Student: The target is a DUF3055 domain-containing protein: MGGGSVTDFIYMYDDKEKTETRYIGFVGEYGRFDLMITTTAHFYGKKVVTCLQSNRSAILNEKDAVNALYLEEAFGLGSEDMAKELSRFLVDNL

The starting minibinder is: NNVEIKAFKLGMTIIIQMIAPATPEVRALFGRIAEGDLGLLMENPEFRRAMRLSGVDFERYEVTDVEVGNHKSDPKKLVLQVTFRRRLRRR

Backbone model:
């Protein structure tokens, strides 16, 4: 317990890692995409992808990249065509 | 004996990792779980606690991946990574 500070946190984890993040902006047939893709060792075979337009992130592998229905929901895309387009990009770029 | 559990929650995904010494017993156990024997996984009370603390239950979530790999920085440890994804509502 100790002396207790209002700033003491109970950590579930606290890991540090130097990572490489690709910032990718492209315009497809159904809209623009602004993405961050981070290569990390934290998730063993998965990468963190952030859609900057929706402010949503997902932890994805190659199996997830082909699942347009999941991508639509995970990133809040609101369009099946946009999700299929993102899927095509991610298949080649994860 | 010393199993470390880490849990990560991001969006629709919850990842729970069991990290343990890479003994023959652990390799066999993690291998059987990765082959689909989730009952063995659910026998671990620390794993069940991690599920509870992360808000994971099998009504709301499904297991989409179970992976075994070497620890990123300690070659004497194995990692069992279980990926839970919130079920889609559309059927």
């Amino acid at each position: 317990m100790g002396g207790g500070s209002v700033t003491d946190f109970i950590y579930m984890y606290d890991d540090k890692e130097k990572t490489e993040t690709r910032y990718i902006g492209f315009v497809g047939e159904y809209g623009r995409f602004d993405l961050m893709i981070t290569t990390t060792a934290h998730f063993y075979g998965k990468k963190v992808v952030t859609c900057l337009q929706s402010n949503r992130s997902a932890i994805l592998n190659e199996k997830d990249a082909v699942n347009a229905l999941y991508l639509e929901e995970a990133f809040g895309l609101g369009s099946e065509d946009m999700a299929k387009e993102l899927s095509r990009f991610l298949v080649d770029n994860l | 004996n010393n199993v470390e559990i880490k849990a990560f929650k991001l969006g629709m995904t919850i990842i729970i990792q069991m990290i343990a010494p890479a003994t023959p017993e652990v390799r066999a156990l993690f291998g059987r779980i990765a082959e689909g024997d989730l009952g063995l996984l659910m026998e671990n009370p620390e794993f069940r606690r991690a599920m509870r603390l992360s808000g994971v239950d099998f009504e709301r979530y499904e297991v989409t991946d179970v992976e075994v790999g070497n620890h990123k920085s300690d070659p004497k440890k194995l990692v069992l990574q279980v990926t839970f994804r919130r079920r889609l509502r559309r059927r």

All structures and binding effects here are predicted by computation, not measured.

What happens with Gln17Thr and Gln81Phe in the binder?

Tutor: This mutant ranks lower than the start, which remains the running best. Gln17 and Gln81 hydrogen-bond to the target backbone at His42 and Phe43, respectively. Thr17 makes no lasting contact, and Phe81 only rests against target Tyr44. Losing those bonds probably matters, though the two swaps cannot be judged separately.

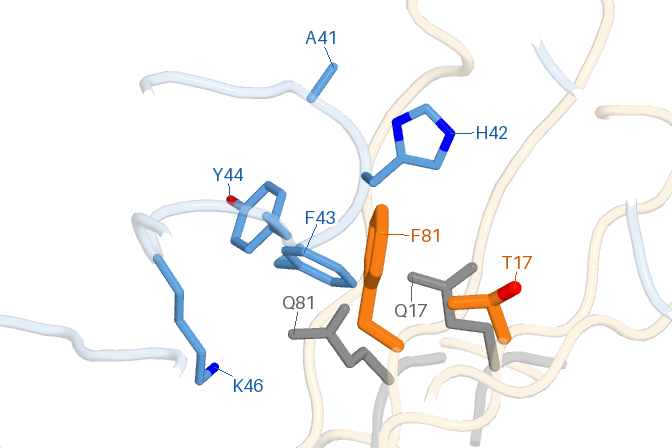
Gln17Thr and Gln81Phe, with old side chains in gray, new ones in orange, and target residues including His42, Phe43 and Tyr44 in blue. These views use one predicted model apiece and draw its polar contacts as dashes; the discussion ignores those that don't recur across predictions.

Student: What about Gly69Phe, in the binder's third strand?

Tutor: It is predicted to bind better and becomes the running best. Glycine has no side chain to offer, whereas phenylalanine lies against target Tyr44, plausibly burying more of that ring. Binder Lys72 also gains packing and a backbone hydrogen bond with that tyrosine.

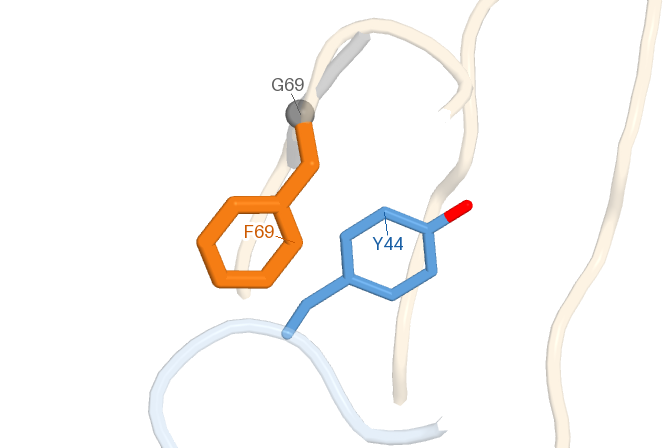
Gly69Phe beside target Tyr44.

Student: And Phe8Tyr with Met12His?

Tutor: Predicted affinity is about the same, so neither is kept. On the first strand, Tyr8 preserves the packing against target Tyr13, His42 and Phe43 and adds a hydrogen bond to Asp15. In the following loop, His12 still meets target Tyr70 and Glu73 but misses Ala74, and binder Thr13 loses its hydrogen bond to target Tyr70. Gains and losses may cancel.

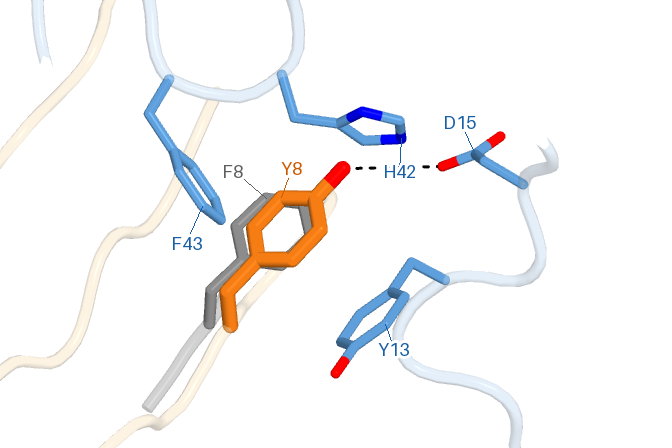
Phe8Tyr among target Tyr13, Asp15, His42 and Phe43.

Student: What does Phe8Tyr do alone?

Tutor: It ranks about level with the running best and is set aside. Either ring sits against the same three aromatic target residues, and here the added hydroxyl forms no steady bond.

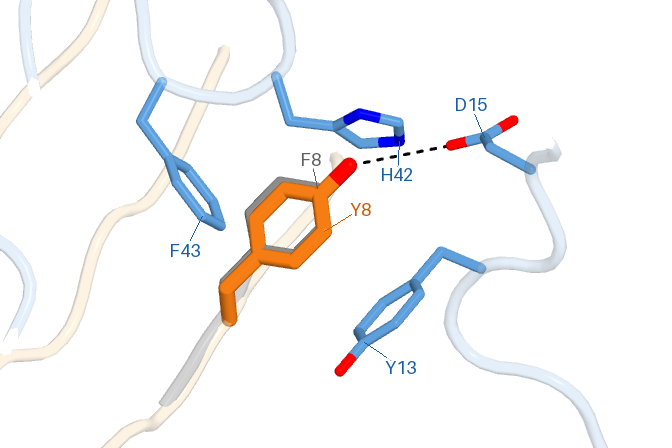
Phe8Tyr with target Tyr13, Asp15, His42 and Phe43.

Student: How about Ser54Ala, in the binder's third helix?

Tutor: It is expected to make little difference and is not kept. Neither side chain engages the target. A salt bridge appears between binder Arg91 and target Glu72, without evident benefit.

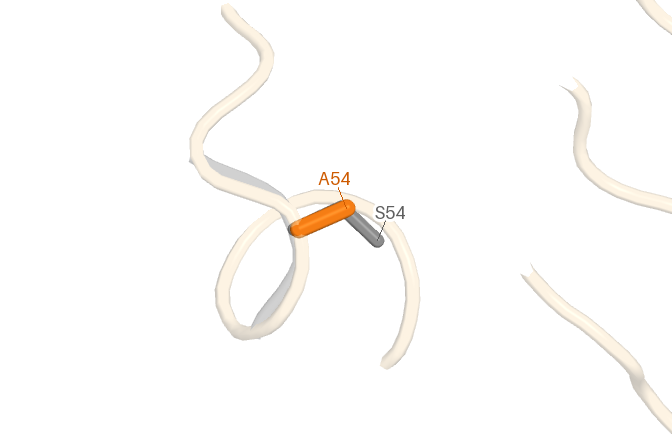
Ser54Ala, with no target residue near enough to draw.

Student: And Arg90His, near the binder's end?

Tutor: Predicted affinity hardly moves, so arginine stays. It only grazes target Glu72, so histidine's lack of contact seems to give up little.

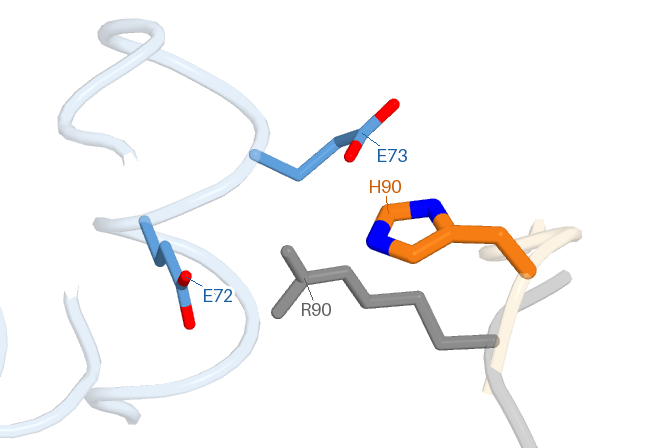
Arg90His near target Glu72 and Glu73.

Student: What comes of the loop swap Gly11Thr?

Tutor: It is expected to hurt and is dropped. Gly11 brushes target Ser57, while threonine finds no stable partner. Binder Thr13 leaves target Ile59, and binder Arg85 gains a hydrogen bond to that residue's backbone but comes close to the like charge of target Lys46. Perhaps a branched side chain disturbs a loop that relies on glycine's flexibility.

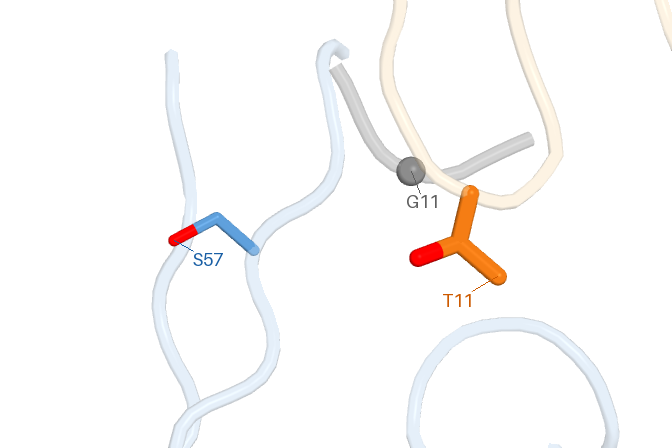
Gly11Thr near target Ser57.

Student: How do Phe69Tyr and Gln81Ile fare together?

Tutor: The pair is predicted to bind worse, and neither is kept. Tyr69 covers target Tyr44 as phenylalanine does. On the fourth strand, Ile81 also touches that ring, but loses glutamine's packing and backbone hydrogen bond with target Phe43. Isoleucine has no polar group for such a bond, making it the likelier culprit, though this mutant does not isolate it.

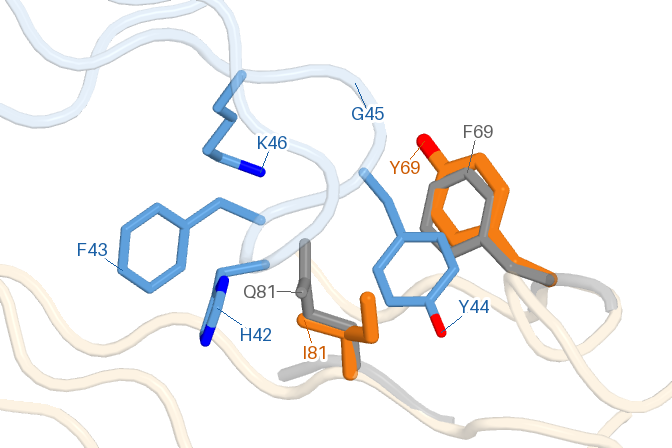
Phe69Tyr and Gln81Ile by the target stretch from His42 to Lys46.

Student: What about Ile15Tyr, on the binder's second strand?

Tutor: It ranks far lower, so isoleucine stays. Tyrosine retains the contacts with target Phe43, Lys46 and Ile59 and even hydrogen-bonds to the lysine. However, binder Thr13 loses its packing against target Ile59, and binder Thr64 and Gln81 lose their hydrogen bonds to target Lys63 and Phe43. The larger ring may wedge the surfaces apart.

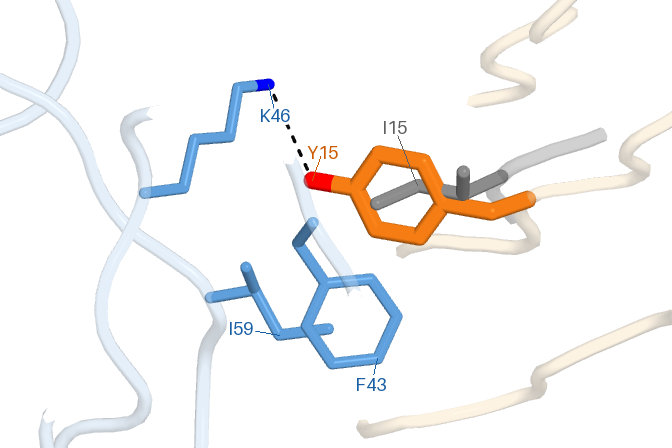
Ile15Tyr against target Phe43, Lys46 and Ile59.

Student: And Phe8Met with Met12Leu?

Tutor: This mutant is predicted to bind about as well, leaving the running best unchanged. Both new side chains keep their predecessors' target partners, suggesting that these sites accept several hydrophobic shapes. Binder Gln81 shifts its hydrogen bond from the backbone of target Phe43 to that of Tyr44.

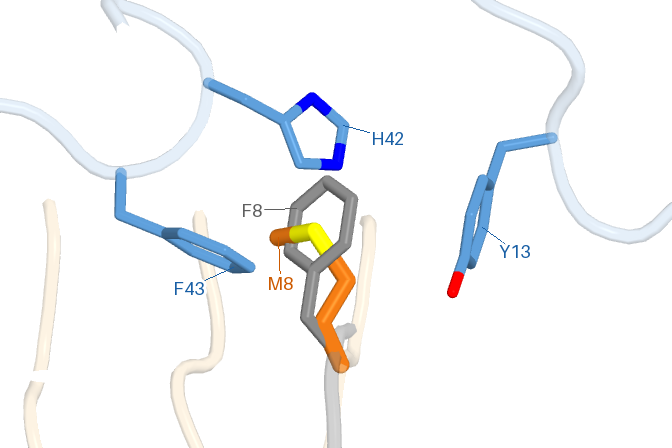
Phe8Met among target Tyr13, His42 and Phe43.

Student: What does Thr83Trp do on the binder's fourth strand?

Tutor: Predicted affinity is far lower, and the swap is discarded. Threonine lies against target Lys46, and tryptophan reaches Ile59 as well. Binder Ile15 loses its own contact with that isoleucine, while binder Thr13 and Gln17 lose their hydrogen bonds to target Tyr70 and His42. Gln17 turns to target Tyr44 instead. The bulky ring probably crowds an already filled space.

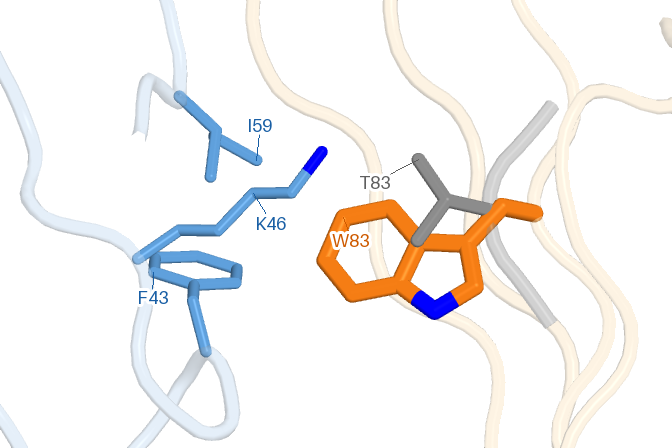
Thr83Trp beside target Phe43, Lys46 and Ile59.

Student: How about two loop swaps, Met12Glu and Leu88Val?

Tutor: Together they are expected to hurt, so both are dropped. Glu12 loses methionine's contacts with target Tyr70, Glu73 and Ala74, perhaps repelled by the glutamate there. Leu88 spans target Leu69, Tyr70 and Glu73, but the shorter valine reaches only Glu73. Both swaps uncover the same target helix, and either could be responsible.

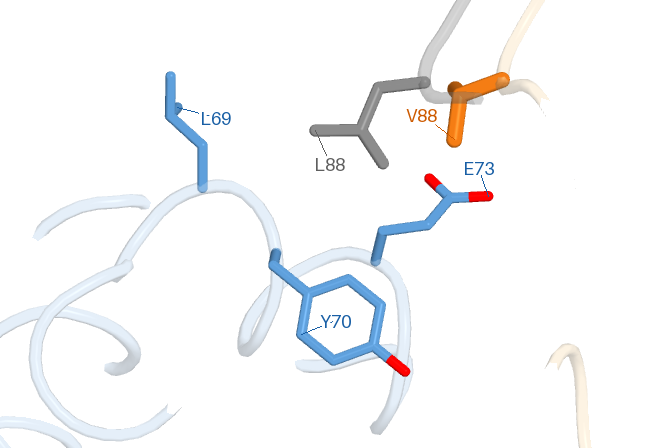
Leu88Val by target Leu69, Tyr70 and Glu73.

Student: What happens with Phe8Tyr and Phe69Leu?

Tutor: This mutant ranks higher and becomes the running best, carrying both swaps forward. Binder Tyr8 still meets target Tyr13, His42 and Phe43, and binder Leu69 still meets target Tyr44, so the contacts do not explain the gain. Since Phe8Tyr alone changes little, leucine may fit better, or the two may act together.

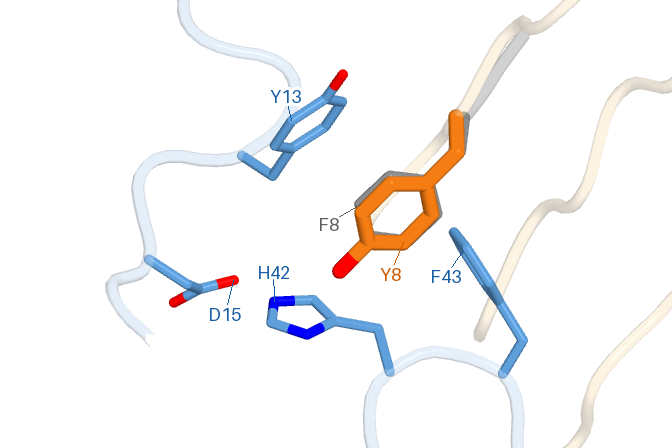
Phe8Tyr near target Tyr13, Asp15, His42 and Phe43.

Student: And Gln17Met with Gln81Tyr?

Tutor: They are predicted to bind far worse, so both glutamines stay. Met17 trades the hydrogen bond to the target's His42 backbone for packing against Tyr44. Tyr81 keeps the bond to target Phe43 and adds packing, yet binder Asp65 loses its salt bridges to target Lys46 and Lys63, and binder Thr64 loses its backbone bond to the latter. The added bulk may displace the binder's third strand.

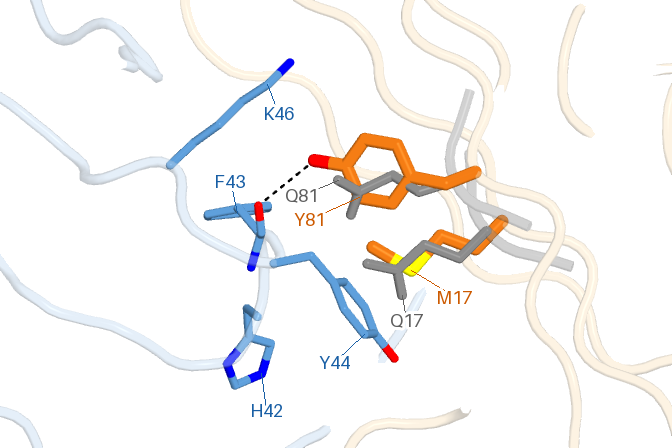
Gln17Met and Gln81Tyr with target His42, Phe43, Tyr44 and Lys46.

Student: What about Ile15Gln with Asn70Val?

Tutor: That mutant ranks far lower and is not kept. Gln15 hydrogen-bonds to target Lys46 but abandons Phe43 and Ile59, and binder Glu67 loses its salt bridge to that lysine. Binder position 70 only skims target Tyr44 either way, so a polar amide on a hydrophobic patch is the more plausible cause, though it is not tested alone.

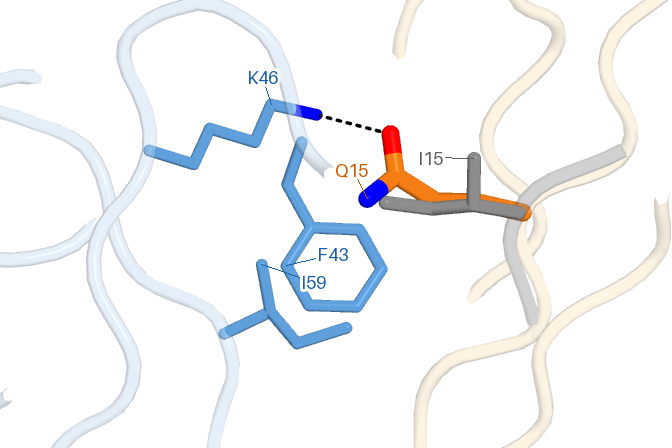
Ile15Gln among target Phe43, Lys46 and Ile59.

Student: How does Arg85Gln fare, on the binder's fourth strand?

Tutor: Predicted affinity is lower, so arginine stays. Glutamine still leans on target Tyr70 but, being uncharged, cannot keep the salt bridge to target Asp64. Binder Ala7, Thr64 and Glu67 also lose polar links to target Met12, Lys63 and Lys46, respectively, suggesting that the bridge helps seat the whole sheet.

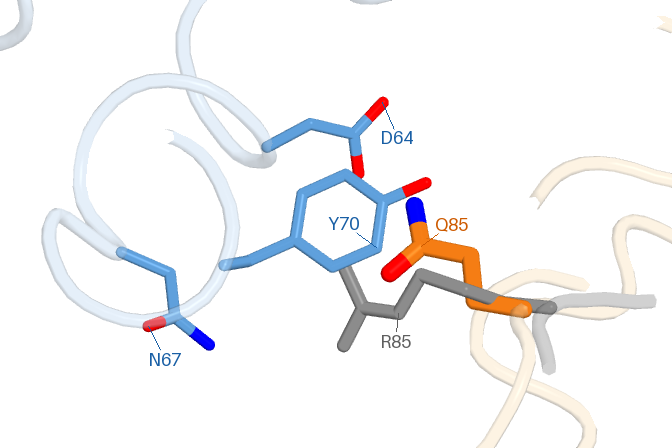
Arg85Gln near target Asp64, Asn67 and Tyr70.

Student: And if Asp37Glu accompanies Arg85Gln?

Tutor: The pair also ranks lower than the running best and is dropped. Binder loop position 37 has no lasting target contact with either acid, and the same links vanish as with Arg85Gln alone, which probably accounts for the result.

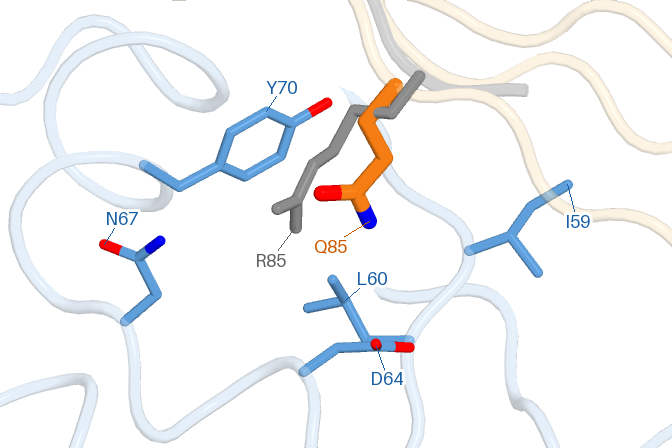
Arg85Gln with target residues including Ile59, Asp64 and Tyr70.

Student: What does Asn70Ser do?

Tutor: It is expected to neither help nor hurt much, and is not adopted. Both small polar side chains on the binder's third strand make only glancing contact with target Tyr44.

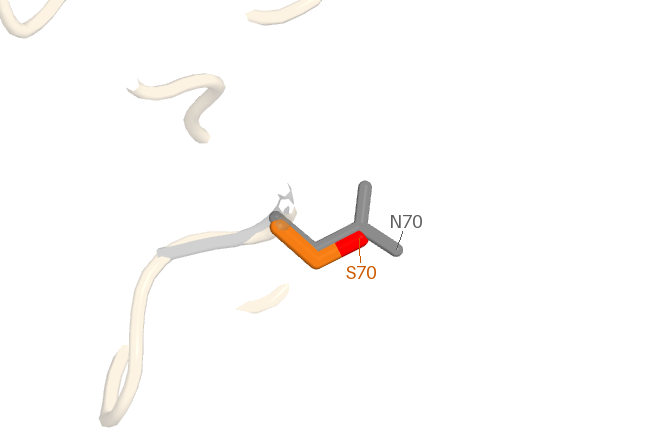
Asn70Ser, with no target residue close enough to show.

Student: Which design is best overall?

Tutor: The one carrying Phe8Tyr and Gly69Leu relative to the start. It ranks far higher than the starting design, and its interface is predicted with confidence.

Its sequence is: NNVEIKAYKLGMTIIIQMIAPATPEVRALFGRIAEGDLGLLMENPEFRRAMRLSGVDFERYEVTDVEVLNHKSDPKKLVLQVTFRRRLRRR

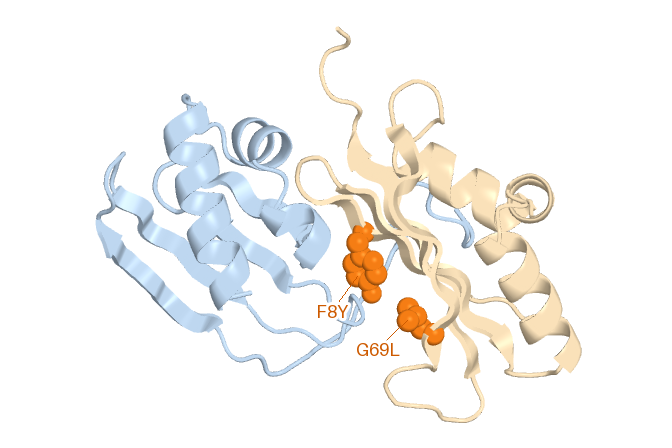
The final complex, with the target in pale blue, the binder in pale orange, and the changed binder side chains Tyr8 and Leu69 as orange spheres.

Student: So what does this target want from a binder?

Tutor: The predictions favor a sheet with snug hydrophobic packing and polar links around it. Both gains involve binder position 69, where a hydrophobic side chain, leucine in the best design, covers target Tyr44. Binder Ile15 suits target Phe43 and Ile59. Binder position 8 accepts phenylalanine, tyrosine or methionine against the target's aromatic cluster, while methionine or leucine at binder position 12 and leucine at 88 cover the helix around target Tyr70.

Among the binder's polar residues, the predictions favor keeping Gln17 and Gln81 for the target backbone, Arg85 for target Asp64, Asp65 for target Lys46 and Lys63, and Glu67 for target Lys46. They disfavor large rings at binder positions 15 and 83, threonine in place of Gly11, and losing the charge at 85. Paired swaps also caution against glutamine at 15, glutamate at 12 and valine at 88. A new contact is seldom expected to help if existing ones break to make room for it.